Substitutions in an antibody against an acyl carrier protein

The target was an acyl carrier protein from Bradyrhizobium. Its site was largely helical, mixing acidic and basic side chains with aromatic ones. The binder was an antibody Fv.

Target sequence: MTTTRDRVEQYVLDYFHRQWPSATDGTSLADDLGLDAYDIYDIGRHLRGWRGASYTPSEFAACAKVKDIVTLIFQKVHVAEG

Starting design: VH: EVQLVESGGGLVQPGKSLKLSCEASGFTVSSYSMHWVRQAPGRGLESVAYILRIGNEIKYADAVKGRFTVSRDNAKNLLFLQMNILKSEDTAMYYCARVRDSSIYWGQGTMVTVSS VL: DIQMTQSPSSLPASLGDRVTINCQASQDIDDQLNWYQQKPGKAPKLLIYYSNNLADGVPSRFSGSGSGRDSSFTISSLESEDIGSYYCQQVYDYPFTFGPGTKLEIK

A model of the two together, with the target as the first chain:
């Protein structure tokens, strides 16, 4: 059974897997992938708009792990659908 | 020292193709987001294509979608802009830029003139 | 695409003046806006990123403010080397569109 959160997770992981095939939801953005705040803004821009979700790149600046991005998008998808 | 040098501009007839090059030194092209920006004579700046560092994705301006293609040669540290089906409104100085939030490095530009 | 406008299009000013240039977006762009200076025959130079952050090596007389749809750029005391064209650019969504520019001239 595939939940909305599972679909968001796959969407996010598919993006990261373009460059880091072994990335998981537990992967650290800074420590494991070497990403800085500027990279996180670019990620936020790219992932924007999934299923009508609306969020800003700056909201991604607080994310430390891949799962934090998943949580953020999932929360925004929930609000957009409600 | 970071340098970007564009080349390949020139005079070309409408409907023809031209390929621009951007040679990078002092950094690896694949390690940074890159931007092709153009400026028509006496006009303002216009985004052409933004190349994301992550995922190798390329975001084109609407005016060039389907006609322009970006590519890279990582061994030679080159970024390319293939311009097909050129129109008079494509006449501009074309800049290659290395993008970082707090600093941006630009090349000197290469001039493309599309005229019959 | 997000459309950007600037006002004024041309700005004559005297040395020592406080100069303000405004930029408007066709939608909310949060603080995701950059300002550039361009001298004739030269590539643009980044001055301000993300609305109010000074780029590396930029003098403190330059500043930016605003969020949402409206942003402004200020030179606190105009110097002769500040003559040129100024462009805003939204970096909220692709493509990263520029304003049409403001030409700053000495009276």
């Amino acid at each position: 059974m595939t939940t909305t959160r599972d679909r968001v997770e796959q969407y996010v992981l598919d993006y990261f897997h373009r460059q880091w095939p072994s990335a998981t939801d537990g992967t650290s953005l800074a420590d494991d992938l070497g990403l800085d705040a500027y990279d996180i803004y670019d990620i936020g821009r790219h992932l924007r708009g999934w299923r009508g979700a609306s969020y800003t790149p700056s909201e991604f600046a607080a994310c430390a792990k891949v799962k934090d991005i998943v949580t953020l998008i999932f929360q925004k998808v929930h609000v957009a659908e409600g | 020292e970071v340098q970007l040098v564009e080349s390949g501009g020139g005079l070309v007839q409408p409907g023809k193709s031209l390929k621009l090059s951007c040679e990078a030194s002092g950094f690896t092209v694949s390690s940074y987001s890159m931007h092709w920006v153009r400026q028509a004579p006496g006009r303002g700046l216009e985004s052409v294509a933004y190349i994301l560092r992550i995922g190798n994705e390329i975001k084109y301006a609407d005016a060039v979608k389907g006609r322009f293609t970006v590519s890279r040669d990582n061994a030679k540290n080159l970024l390319f802009l293939q311009m097909n089906i050129l129109k008079s409104e494509d006449t501009a100085m074309y800049y290659c830029a290395r993008v970082r939030d707090s600093s941006i490095y630009w090349g000197q530009g290469t001039m493309v003139t599309v005229s019959s | 695409d997000i459309q950007m406008t600037q006002s004024p299009s041309s700005l004559p000013a005297s040395l020592g003046d406080r100069v303000t240039i405004n930029c408007q977006a066709s939608q909310d762009i949060d603080d995701q806006l950059n300002w550039y200076q361009q001298k004739p025959g030269k590539a643009p130079k980044l001055l301000i990123y993300y609305s109010n952050n000074l780029a590396d090596g930029v003098p403190s007389r330059f500043s930016g403010s605003g969020s949402g749809r409206d942003s402004s750029f200020t030179i606190s005391s105009l110097e002769s080397e500040d003559i040129g064209s100024y462009y805003c650019q939204q970096v909220y969504d692709y493509p990263f569109t520029f304003g049409p520019g403001t030409k700053l001239e000495i009276k």

The prefixes H: and L: mark the antibody's heavy and light chains, each numbered sequentially, and target residues carry no prefix. At the start, the heavy loops faced Y15, Q19, W20 and the acidic D36, D39 and D42, while the light loops faced Y41, R45, R48 and P57. All structures and effects on binding were computed, not measured.

In the calculations, H:R53→H with L:D31→N appeared to boost binding. Histidine replaced the salt bridge to D39 with a hydrogen bond. L:N31 grazed Y41 and S58, where aspartate had made no lasting contact, and neighbouring L:Q32 gained a hydrogen bond to R45. Neither substitution could be credited alone, and both entered the working design.

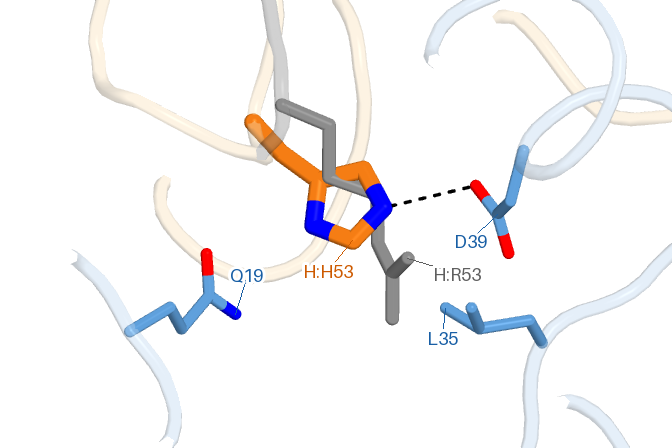
H:R53→H beside Q19, L35 and D39, with the old side chain gray, the new one orange and target residues blue. Here and below, any dashes link polar atoms that lie close in one sampled model; the discussion ignores those that don't recur across predictions.

The variant with H:H53→R and H:R100→K showed improved predicted binding. The restored arginine again lay against D39 and formed a salt bridge, while lysine preserved the bridge to D36. Both were carried forward, despite lost contacts with R18, Y38 and D42 elsewhere. Histidine was evidently dispensable, but the contacts did not explain the gain.

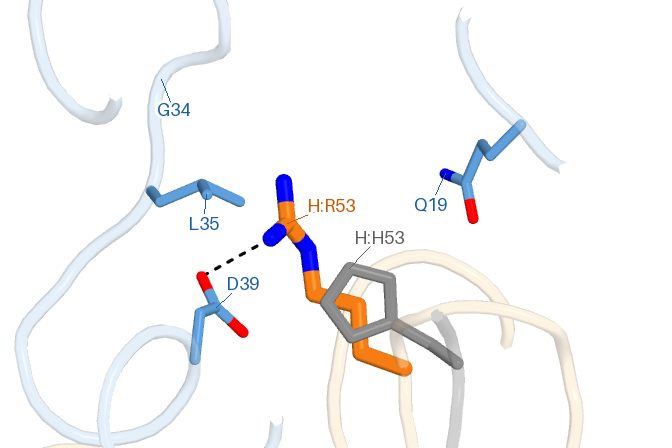
H:H53→R near Q19, G34, L35 and D39.

With L:Y94→D and L:F96→W in place, modelled binding was far weaker than for the working design. Both original rings had rested against R45, and the tyrosine had hydrogen-bonded to D42 and R45. The variant could not be placed reliably on the target, so repulsion from D42 or crowding by tryptophan remained conjecture.

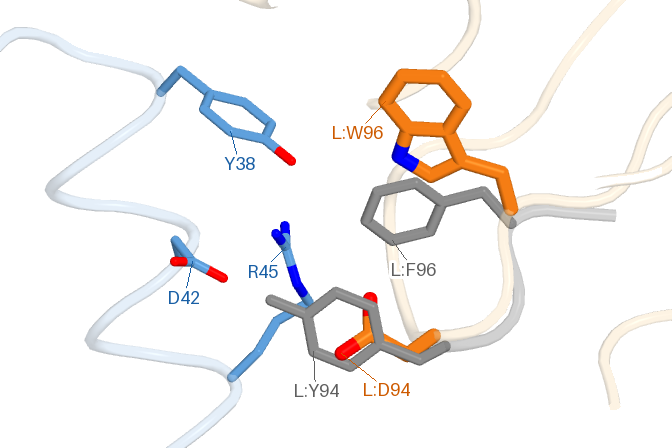
L:Y94→D and L:F96→W with Y38, D42 and R45.

Relative to the working design, H:I54→V with L:Y92→F greatly weakened the predicted association. Valine retained isoleucine's contacts with Y15, W20 and D39 and also reached I43. Phenylalanine retained tyrosine's contacts with R48 and P57. Although L:D30 slipped off P57, the contacts offered no clear reason for so large a loss.

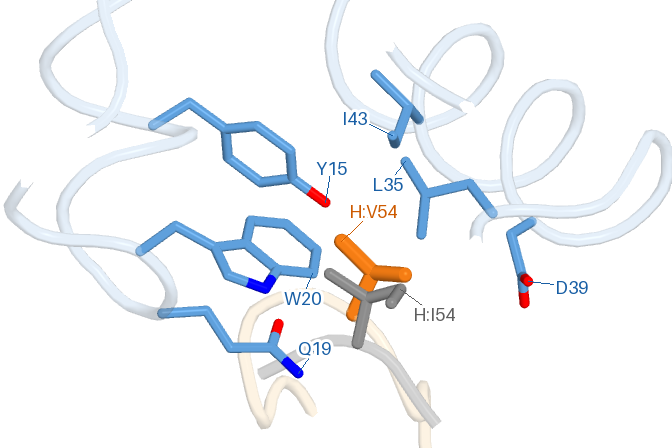
H:I54→V among Y15, W20, D39 and I43.

H:D101→E with L:Y92→H appeared to compromise binding severely in the calculations. Aspartate had nestled against D36 and A37 and hydrogen-bonded to the Y38 backbone, whereas the longer glutamate bonded only to the A37 backbone. Histidine kept the backbone hydrogen bond to R48 but lost the packing against R48 and P57, and L:D93 lost its salt bridge to R48. Either substitution could have been responsible.

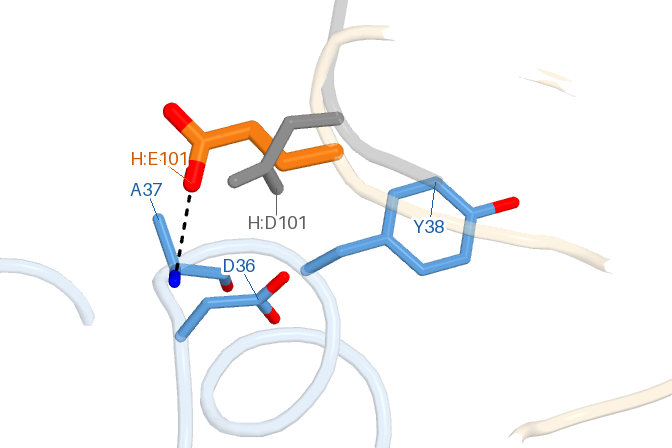
H:D101→E beside D36, A37 and Y38.

The design carrying H:Y50→V and H:L52→K showed much reduced predicted binding. Valine gave up tyrosine's glancing contact with D42. Lysine lay against D42 as leucine had, but brought a positive charge close to R45, a plausible source of repulsion. L:D30 also lost its hydrogen bonding to S58.

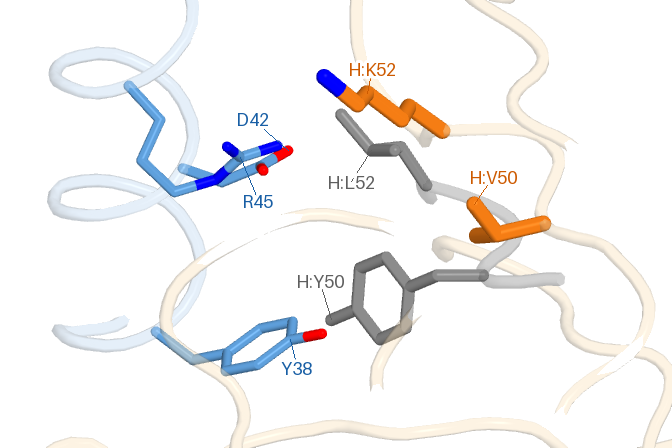
H:Y50→V and H:L52→K near Y38, D42 and R45.

With H:I54→H and L:Y50→N, computed binding was far weaker than for the working design. Isoleucine had fitted against Y15, W20 and D39, and tyrosine against Y38 and Y41. More polar replacements may have suited these aromatic surfaces poorly, but no dependable structure emerged to support that idea.

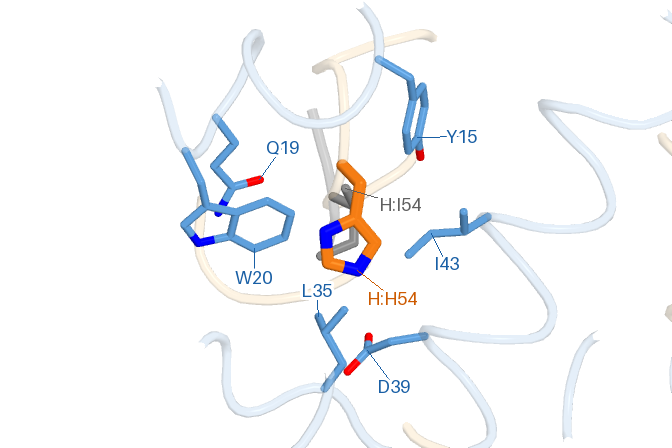
H:I54→H among Y15, W20, D39 and I43.

On its own, H:D101→W sharply weakened the modelled association. Tryptophan lay against A37 and Y38 but lost aspartate's hydrogen bond to the Y38 backbone. Removing a negative charge beside D36 might have seemed helpful, yet a short hydrogen-bond acceptor apparently mattered more.

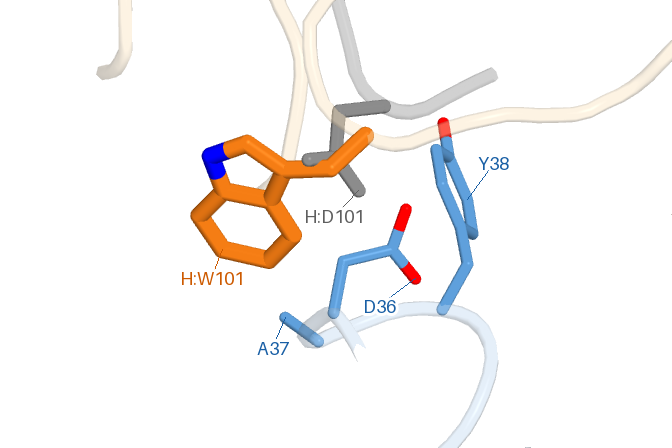
H:D101→W beside D36, A37 and Y38.

L:Y92→L was predicted to compromise binding badly. Leucine still touched P57, and its backbone bonded to R45 and R48, but it no longer lay along R48. L:D30 also lost contacts with P57 and the S58 backbone. A flat ring probably offered the arginine a better surface than a branched side chain did.

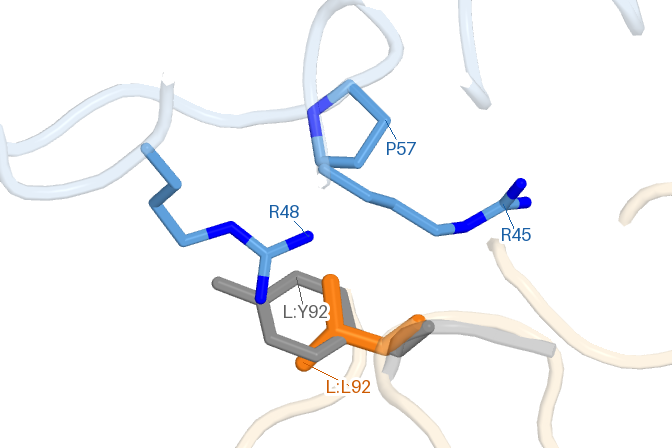
L:Y92→L with R45, R48 and P57.

The H:G55→L variant showed improved computed binding. Glycine had offered only a backbone hydrogen bond to Q19. Leucine preserved it and settled against Y15, R18 and Q19, probably covering enough helix surface to outweigh the loss of contact between H:I54 and Y15. It joined the working design.

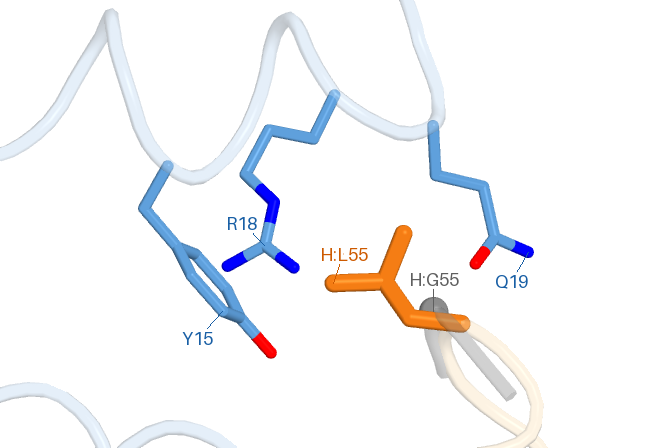
H:G55→L beside Y15, R18 and Q19.

With L:S51→A in place, predicted binding was about the same as for the working design. Neither residue made sustained contact with the target, so the hydroxyl presumably contributed little. Serine was retained.

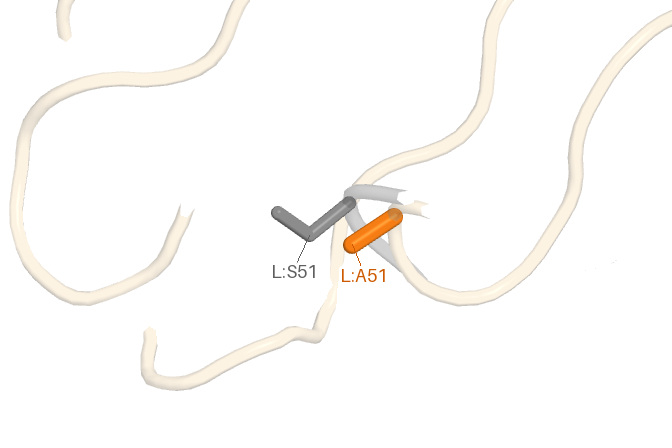
L:S51→A, with no target residue near enough to draw.

Relative to the working design, L:V91→I left the modelled association essentially unaltered. Both residues hydrogen-bonded to R45 through their backbone, an interaction likely indifferent to an extra side-chain carbon. Valine stayed.

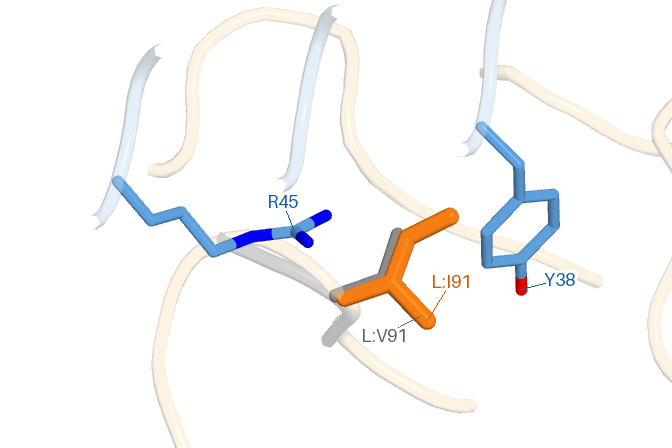
L:V91→I near Y38 and R45.

In the calculations, L:Q32→N appeared to compromise binding. Glutamine had rested against Y41 and P57, but the shorter asparagine only brushed P57, suggesting insufficient reach. L:D30 lost contacts with P57 and the S58 backbone, and L:Y94 lost its hydrogen bond to R45.

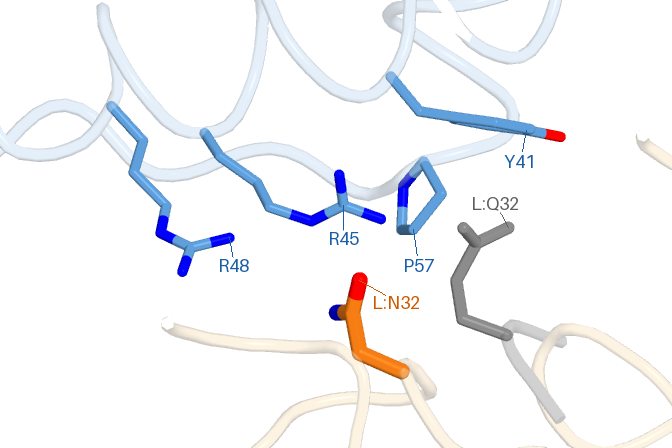
L:Q32→N among Y41, R45, R48 and P57.

The L:Q32→W variant showed greatly reduced predicted binding. Tryptophan maintained the contacts with Y41 and P57 and extended to A61, so lost packing did not explain the result. Together with asparagine, it suggested that this position favored both glutamine's length and its polarity.

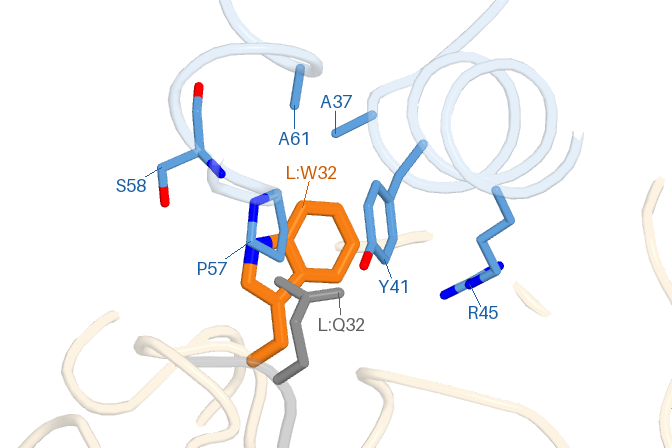
L:Q32→W among Y41, R45, P57 and A61.

With H:R53→S and H:L55→V in place, binding was expected to be far weaker than for the working design. Serine lost arginine's salt bridge to D39 and hydrogen bond to the G34 backbone. Valine still met Y15 and R18 but lost both packing and backbone bonding with Q19. Shortening either side chain could have caused the decline.

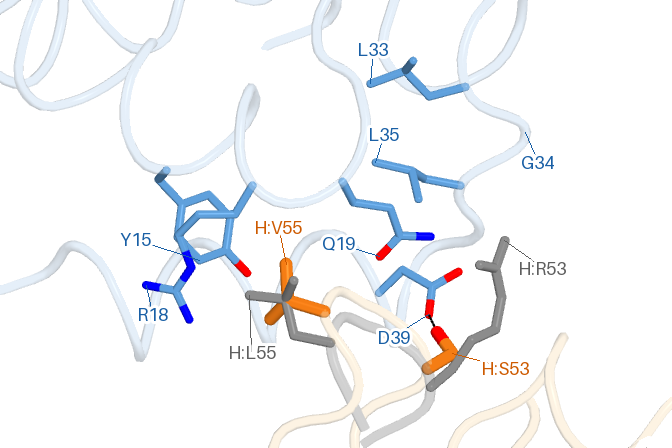
H:R53→S and H:L55→V with Y15, R18, Q19, G34 and D39.

Relative to the working design, H:I58→T strengthened the predicted association and was kept. Neither residue held a contact with the target, so the effect was presumably indirect. H:H35 gained a hydrogen bond to Y38, while L:Y92 and L:Y94 lost theirs to R45, leaving the cause unclear.

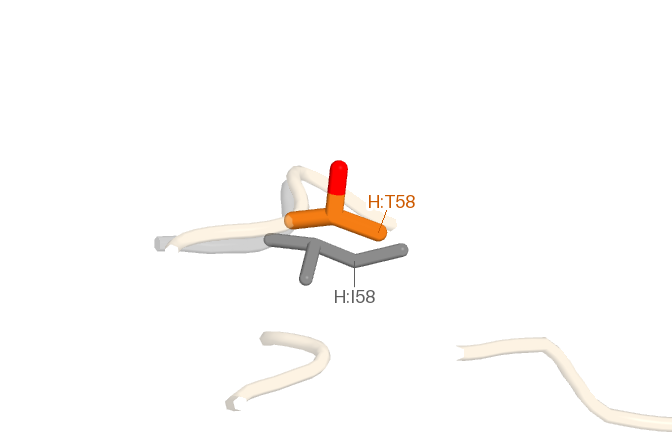
H:I58→T, with no target residue near enough to draw.

This design was the best overall and was predicted to bind far better than the start. It carried L:D31→N, H:R100→K, H:G55→L and H:I58→T, and its interface was modelled with confidence.

Final design: VH: EVQLVESGGGLVQPGKSLKLSCEASGFTVSSYSMHWVRQAPGRGLESVAYILRILNETKYADAVKGRFTVSRDNAKNLLFLQMNILKSEDTAMYYCARVKDSSIYWGQGTMVTVSS VL: DIQMTQSPSSLPASLGDRVTINCQASQDIDNQLNWYQQKPGKAPKLLIYYSNNLADGVPSRFSGSGSGRDSSFTISSLESEDIGSYYCQQVYDYPFTFGPGTKLEIK

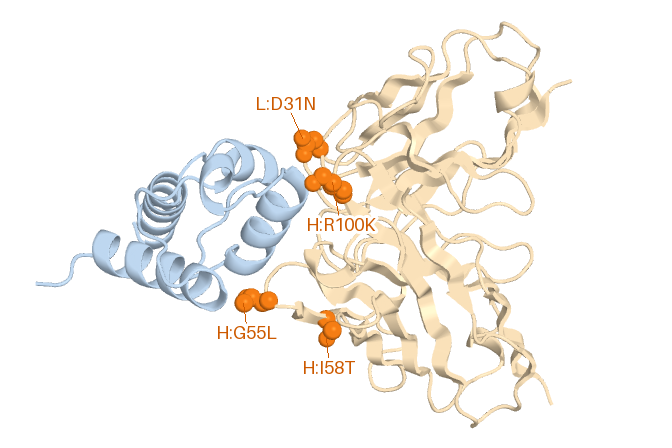
The final complex, with the target pale blue, the binder pale orange and side chains that differ from the start as orange spheres.

On the heavy chain, the predictions favored basic residues facing the target's acids, with H:R53 at D39 and H:K100 at D36, although histidine also served at H:53. They favored aliphatic bulk at H:I54 and H:L55 against the surface from Y15 to W20, a short aspartate at H:101 beside A37 and Y38, and threonine at H:58, outside the contact surface. On the light chain, the favored interface used L:D30 at S58, L:Q32 against Y41 and P57, and acidic L:D93 at R48. Aromatic rings completed it, with L:Y50 against Y41, L:Y92 against R48 and P57, and L:Y94 and L:F96 against R45.

The predictions argued most directly against tryptophan at H:101, asparagine or tryptophan at L:32, and leucine at L:92. Less certainly, because the substitutions came in pairs, they disfavored lysine at H:52 near R45, serine at H:53, valine at H:54 or H:55, histidine at H:54, and the other tested replacements of the light-chain rings.